# Side-chain chemistry of a minibinder against a DUF302 protein

The target is a DUF302 domain-containing protein from Dechloromonas.

Target sequence: MRLISLFVALLCLSPLLRAEEWASRQKVGYNFEDTRDAVVMAIEGRGLVINYTSHIADMLARTGADIGASKKIFERAEIIEFCSAKLSRQMMEADPHNIVLCPFSISIYTLPGEQGTWIAYRKPQGQTAAPVNALLRDITSEAAR

Starting binder sequence: MEPRRLSSEEYREYSRPYLEAKRLFRRLLAADGRFRRYEPEMESLFAEFFAALRKAARAEDPEELREKLRRMREYLREIEALLREMEARQ

Nothing here has been measured in the laboratory: all structures and all effects on binding are computed predictions.

## Helix 1 and its neighbours

The first variant mutates binder Arg26 to Met. In the starting design, our initial reference, this arginine forms a salt bridge with target Asp34. Predicted affinity is far lower. The methionine rests against target Tyr30 instead, and several contacts shift elsewhere. A nonpolar contact is probably a poor substitute for the charge pair.

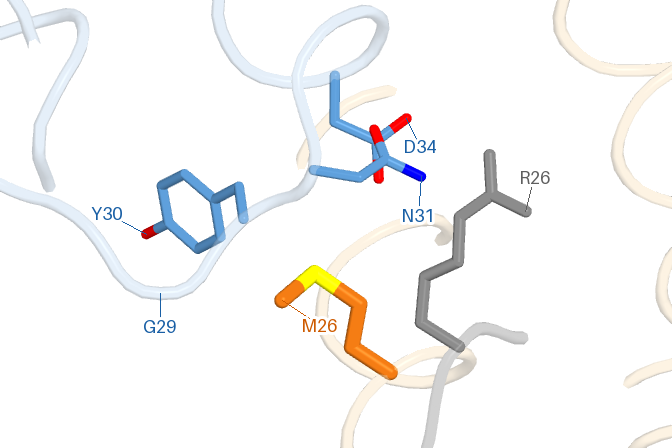
Binder Arg26 to Met near target Tyr30 and Asp34, with the old side chain in gray, the new one in orange and target residues in blue. These views use one predicted model apiece and draw its polar contacts as dashes; only those that persist from model to model count as bonds in the text.

The next variant combines Ser8 to Asn with Arg23 to His. Binder Ser8 hydrogen-bonds to the backbone of target Gly45, while Arg23 lies against target Tyr30 and hydrogen-bonds to it and to the target's Arg145 backbone. The pair ranks better and becomes the reference. Asn8 touches target Gly45 and Arg46 and hydrogen-bonds to the Gly47 backbone; His23 keeps only the packing against Tyr30. Binder Tyr11 also gains a hydrogen bond to target Glu44, and binder Leu19 reaches target Asp37. Asparagine's longer reach may help, but the two mutations cannot be separated here.

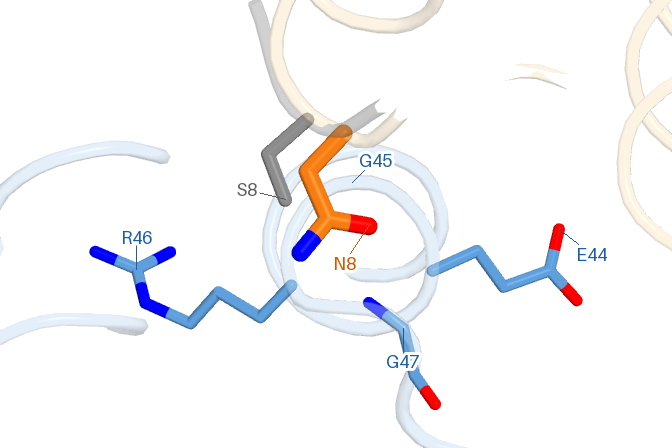
Binder Ser8 to Asn beside target Gly45, Arg46 and Gly47.

Binder Arg12 to Tyr comes together with Phe50 to Ile, on helix 2. Arg12 hydrogen-bonds to the target's Gly45 backbone, close to the like-charged Arg46, and Phe50 covers target Asp37, Val40 and Met41. This variant comes out far behind in the prediction. It has no reliable placement on the target, so contacts cannot tell us which mutation is responsible.

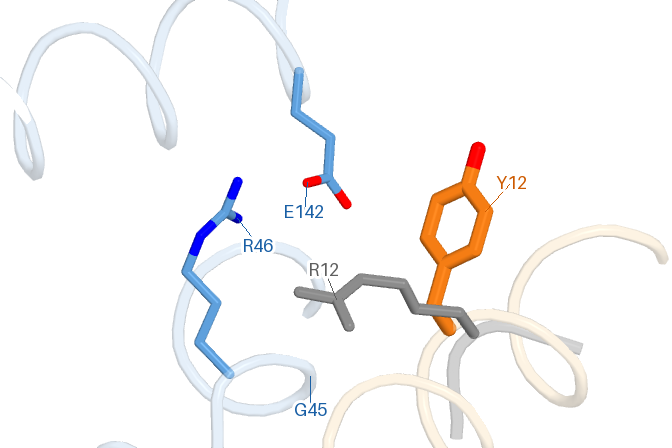
Binder Arg12 to Tyr, laid onto the reference pose, near target Gly45, Arg46 and Glu142.

Binder Arg26 to Ile again replaces the salt-bridge partner of target Asp34. The variant ranks far worse, and its binding geometry is uncertain. Two different nonpolar residues now share this outcome, which suggests that the positive charge matters.

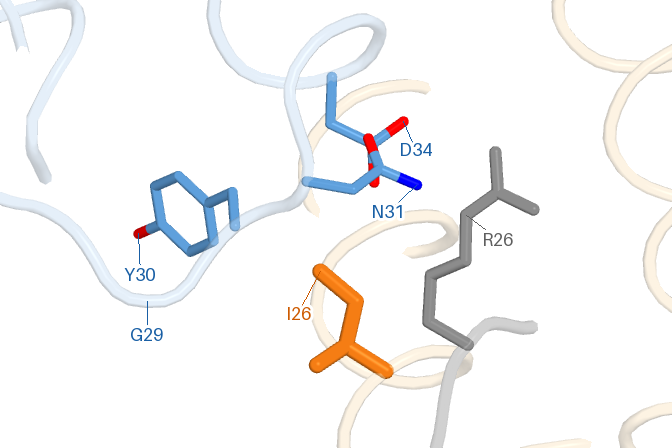
Binder Arg26 to Ile near target Tyr30, Asn31 and Asp34.

## The target's Gly45 turn and Met41 patch

Binder Asn8 to Tyr puts an aromatic ring where the amide touches target Gly45 and Arg46 and bonds to the Gly47 backbone. Predicted affinity drops sharply. Tyrosine keeps both packing contacts and hydrogen-bonds to Arg46, but the Gly47 bond is gone, and binder Leu19 leaves target Asp37. The exposed backbone at the end of this target helix seems to suit a compact amide better.

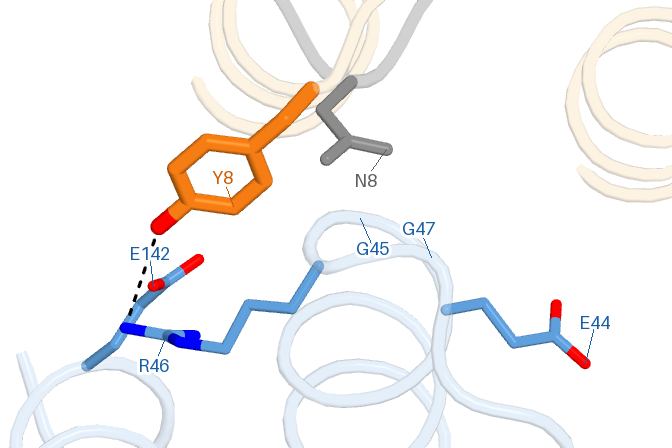
Binder Asn8 to Tyr beside target Gly45, Arg46 and Gly47.

Binder Phe50 to Leu shrinks the side chain spanning target Asp37, Val40 and Met41. It ranks far below the reference. Leucine still meets Asp37 and Met41 but misses Val40, and binder Leu19 loses its Asp37 contact. One reading is that a nonpolar residue here must cover the whole patch to be useful.

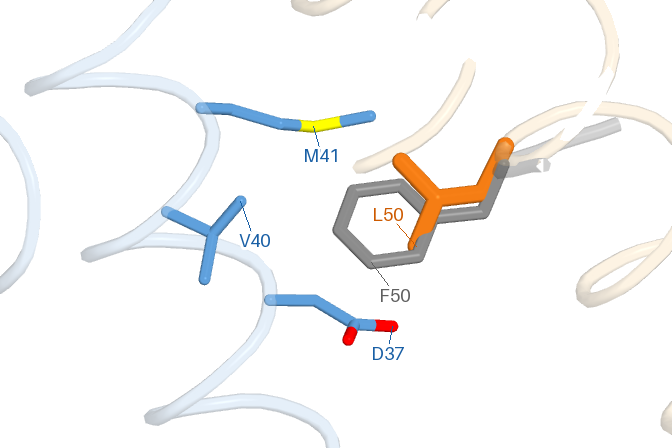
Binder Phe50 to Leu with target Asp37, Val40 and Met41.

With binder Asn8 to Leu, a nonpolar group of similar size replaces the amide that contacts target Gly45, Arg46 and Gly47. The prediction puts this variant far behind. Leucine retains the packing but cannot hydrogen-bond to the Gly47 backbone, and binder Leu19 again parts from target Asp37. Since size changes little, the missing polar group is the likely cause.

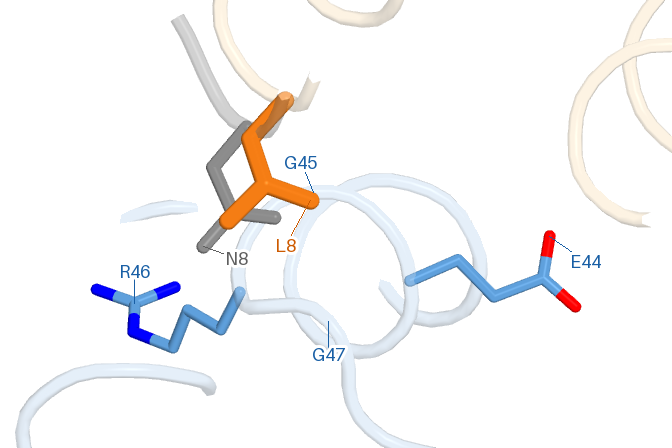
Binder Asn8 to Leu next to target Gly45, Arg46 and Gly47.

Another variant pairs Asn8 to Ser with Glu80 to Arg. Binder Asn8 holds the target's Gly45 to Gly47 turn, whereas Glu80, on helix 3, has no stable target contact. Predicted affinity is lower. Serine makes only its original bond to the Gly45 backbone, Arg80 finds no steady partner, and binder Leu19 loses target Asp37. Position 8 is the more plausible cause, although an effect of the distant charge reversal cannot be excluded.

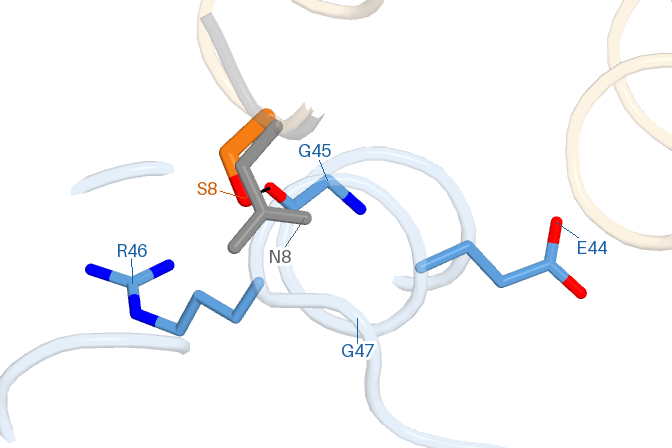
Binder Asn8 to Ser with target Glu44 through Gly47.

## Along the target surface from Tyr30 to Met41

Binder His23 to Ile exchanges the ring that leans on target Tyr30 for a branched aliphatic group. The variant ranks worse. Isoleucine makes no lasting target contact, and binder Leu19, a helical turn away, loses target Asp37 and Ala38. Both histidine and the original arginine offer a flat polar group, which may fit against tyrosine more readily.

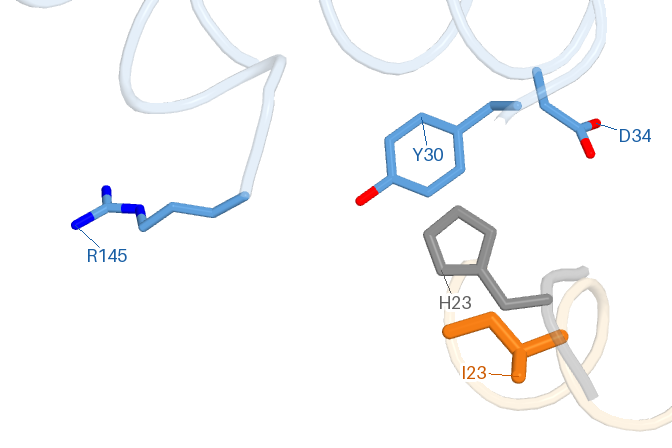
Binder His23 to Ile near target Tyr30, Asp34 and Arg145.

Binder Leu19 to Ile moves the branch point of a side chain touching target Asp37, Ala38 and Met41. It comes out behind in the prediction. Isoleucine keeps Ala38 and Met41 and drops only Asp37, a difference that explains little on its own. Branching next to the backbone may fit the helix or this surface less comfortably.

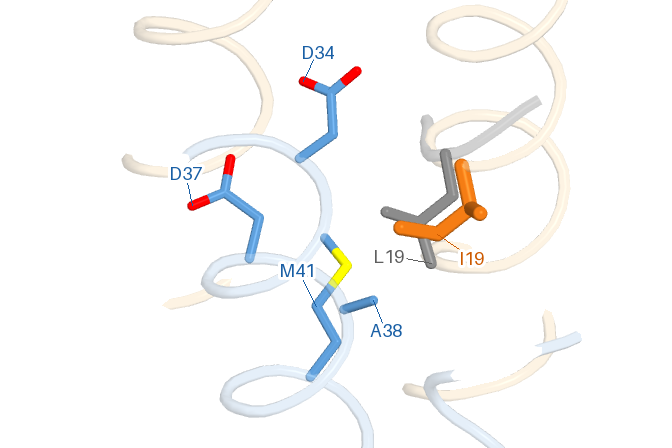
Binder Leu19 to Ile facing target Asp37, Ala38 and Met41.

Leu19 to Lys and Phe50 to Arg add two positive charges to the binder. Both old residues touch target Asp37 and Met41, with Leu19 also on Ala38 and Phe50 on Val40. The result is a lower predicted affinity. Lys19 hydrogen-bonds to the backbone of target Glu142 and Arg50 forms a salt bridge with Asp37, but neither covers Met41. Binder Tyr11 also loses its bond to target Glu44, and binder Arg54 its contact with Val40. The new polar contacts apparently do not repay these losses.

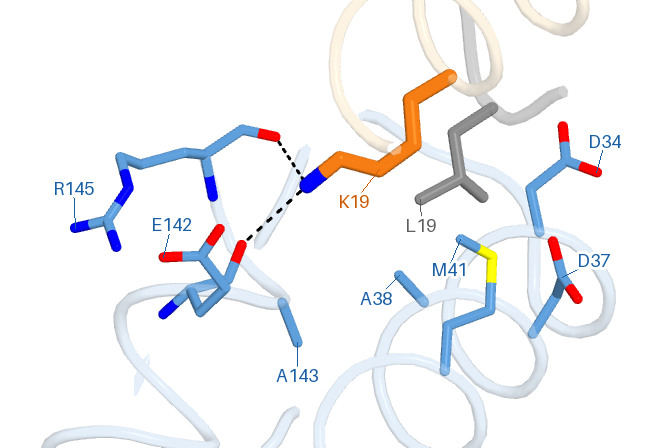
Binder Leu19 to Lys among target Asp37, Ala38, Met41 and Glu142.

Binder Tyr11 to Met is paired with Leu19 to Trp. Tyr11 lies over target Met41, Glu44 and Gly45 and hydrogen-bonds to Glu44; Leu19 meets target Asp37, Ala38 and Met41. Together they rank far worse. Met11 loses Glu44, and Trp19 trades Met41 for target Asp34. Binder Arg5 now touches target Gly47, but binder Asn8 loses Arg46 and Gly47, and binder Tyr18 leaves Met41. Such scattered changes suggest that helix 1 sits differently, through either mutation or both.

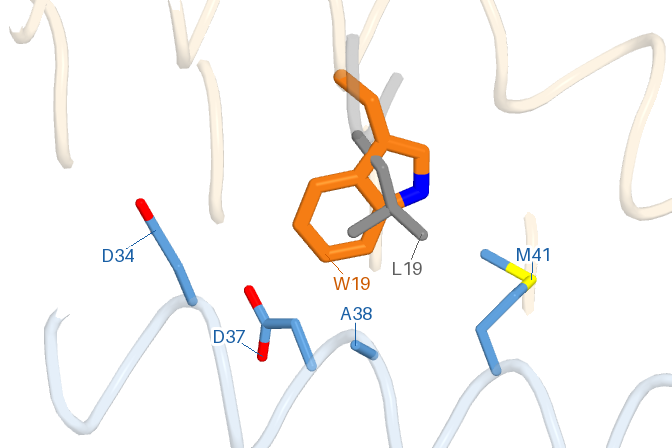
Binder Leu19 to Trp with target Asp34, Asp37, Ala38 and Met41.

Binder Lys22 to Leu replaces a residue that rests on target Asp34 and forms salt bridges with both Asp34 and Asp37. Predicted affinity is much lower, and no dependable complex emerges. There are no new contacts to interpret, but two neighbouring carboxylates would be expected to prefer a cation to a hydrocarbon.

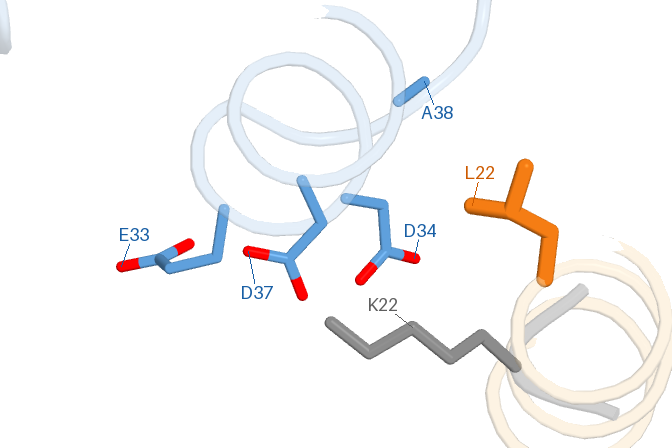
Binder Lys22 to Leu, laid onto the reference pose, near target Asp34 and Asp37.

## Helices 1 and 2 around Met41, and the periphery

Binder Phe50 to Asn puts a small amide in place of the ring over target Asp37, Val40 and Met41. The ranking is about the same, and the reference keeps Phe50. Asparagine gives up the packing and hydrogen-bonds to Asp37, while binder Arg54 loses Val40. That bond may compensate for the missing ring, an option leucine lacks. A chemically conservative mutation is therefore not always the better tolerated one.

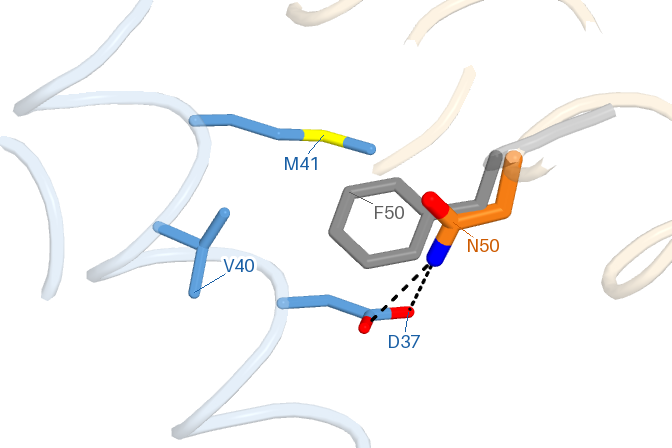
Binder Phe50 to Asn near target Asp37, Val40 and Met41.

Binder Leu53 to Pro alters a helix 2 residue that only grazes target Met41. The variant falls far behind in the prediction. Proline has no steady target contact, and neighbouring Arg54 loses target Val40. These small losses hardly explain the outcome. More likely proline, which lacks a backbone amide hydrogen, disturbs the helix carrying Phe50 and Arg54.

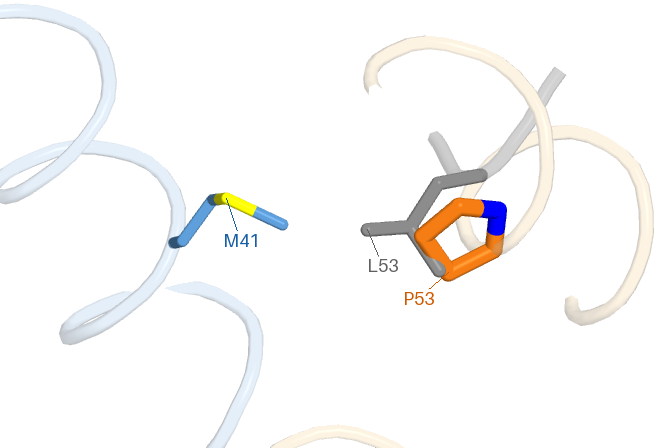
Binder Leu53 to Pro near target Met41.

Binder Arg12 to Thr is combined with Phe50 to Ile. The arginine bonds to the target's Gly45 backbone near Arg46, and the phenylalanine spans target Asp37, Val40 and Met41. This combination ranks far worse. Thr12 just brushes Gly45 and Ile50 reaches only Met41, although binder Tyr18 gains packing against Asp37. Any relief from separating two arginines seems outweighed by the contacts lost, but neither mutation is tested alone.

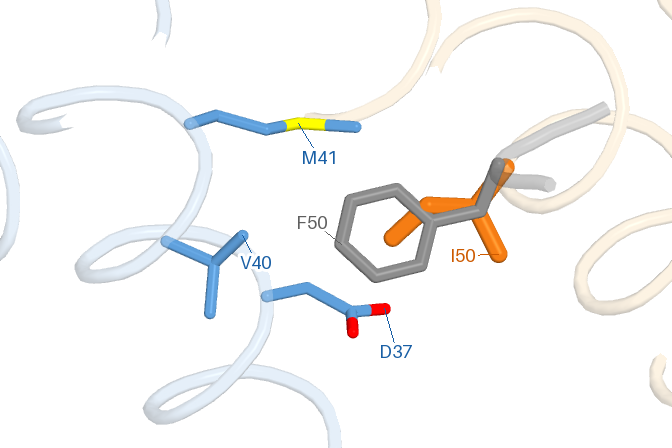
Binder Phe50 to Ile facing target Asp37, Val40 and Met41.

Binder Tyr18 to Leu changes a residue that hydrogen-bonds to target Asp37 and lies against Met41. Predicted affinity is higher, and this variant becomes the reference. Leucine keeps Met41 without the hydrogen bond, and binder Leu19 no longer touches Asp37. With only losses to show, the contacts do not explain the gain. Perhaps leucine favors the helix or fits Met41 more easily, while Asp37 still has binder Lys22 as a partner.

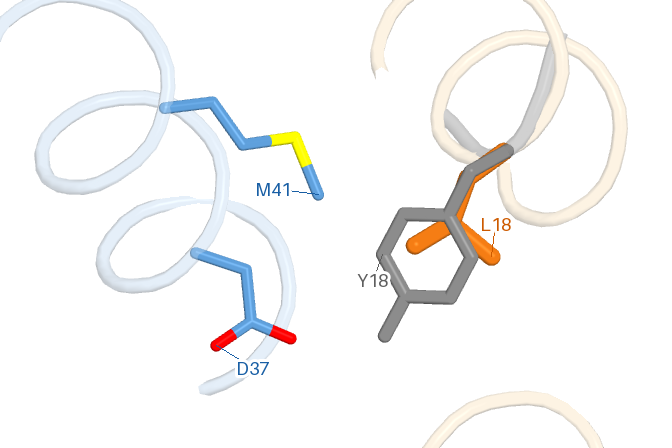
Binder Tyr18 to Leu beside target Asp37 and Met41.

On this background, Leu19 to Ala and Phe50 to Leu trim two binder side chains. Leu19 touches target Ala38 and Met41, and Phe50 touches target Asp37, Val40 and Met41. The variant ranks far below the reference and cannot be placed on the target with confidence. Thinner packing around Met41 is a plausible cause. Phe50 to Leu was already costly alone, so alanine's share is unknown.

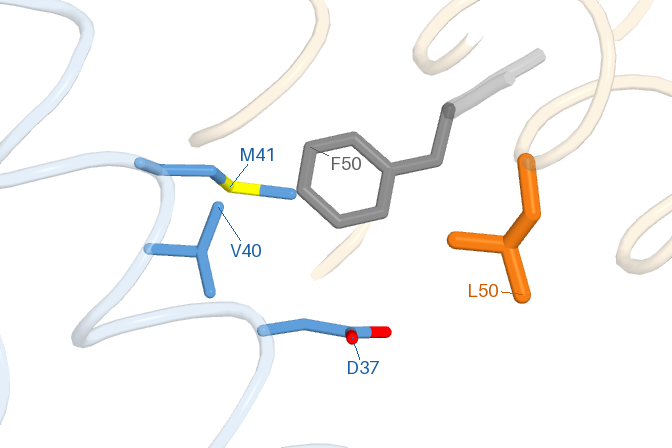
Binder Phe50 to Leu, laid onto the reference pose, with target Asp37, Val40 and Met41.

Binder Ala59 to Pro, in a loop, comes with Arg73 to Lys, on helix 3. Neither old residue has a stable contact with the target. Predicted affinity is essentially unchanged, and the mutations are not carried forward. The new residues also stay off the interface, though binder Arg12 loses its packing against target Gly45. A loop probably accommodates proline more easily than a helix does, and lysine preserves the charge.

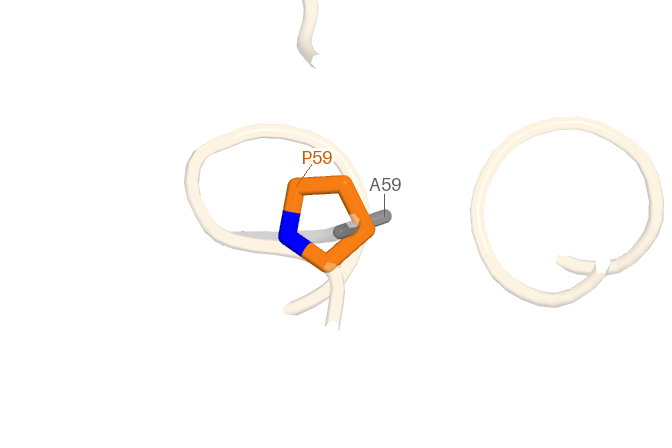
Binder Ala59 to Pro, with no target residue close enough to be drawn.

## The interface as a whole

The best design carries Ser8 to Asn, Tyr18 to Leu and Arg23 to His. It ranks far better than the start, and its interface is predicted with confidence.

Final binder sequence: MEPRRLSNEEYREYSRPLLEAKHLFRRLLAADGRFRRYEPEMESLFAEFFAALRKAARAEDPEELREKLRRMREYLREIEALLREMEARQ

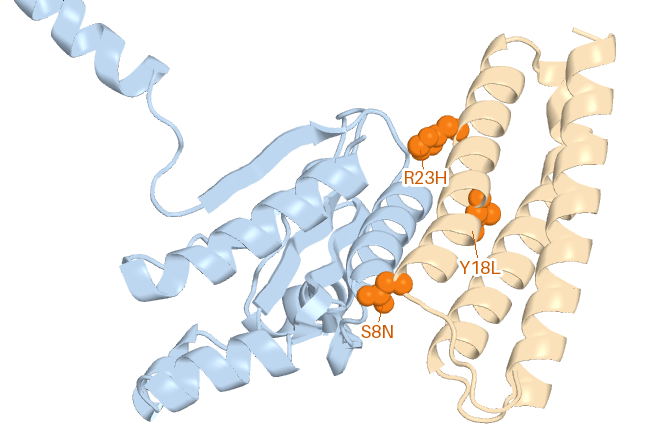
The final complex, with the target in pale blue, the binder in pale orange and side chains that differ from the start as orange spheres.

The predictions favor a binder that surrounds target Met41 with well-fitted side chains, here Tyr11, Ser15, Leu18, Leu19 and Phe50. Leucine is preferred to tyrosine at position 18 and to isoleucine at 19. Binder position 50 accepts either a phenylalanine that also covers target Val40 or an asparagine that hydrogen-bonds to target Asp37.

Around this centre, the favored design answers the target's acids with positive charges: binder Lys22 pairs with target Asp34 and Asp37, Arg26 with Asp34, and Arg54, which no variant tests, with Glu44. At one end of the interface, binder Asn8 and Arg12 supply hydrogen bonds to the target backbone from Gly45 to Gly47. At the other, the flat ring of binder His23 rests on target Tyr30.

The predictions argue against nonpolar replacements at binder positions 22 and 26, leucine or tyrosine at 8, isoleucine at 23, smaller aliphatic residues at 50, and proline within helix 2. They also disfavor giving up the Met41 packing at positions 19 and 50 together, even in exchange for new polar contacts.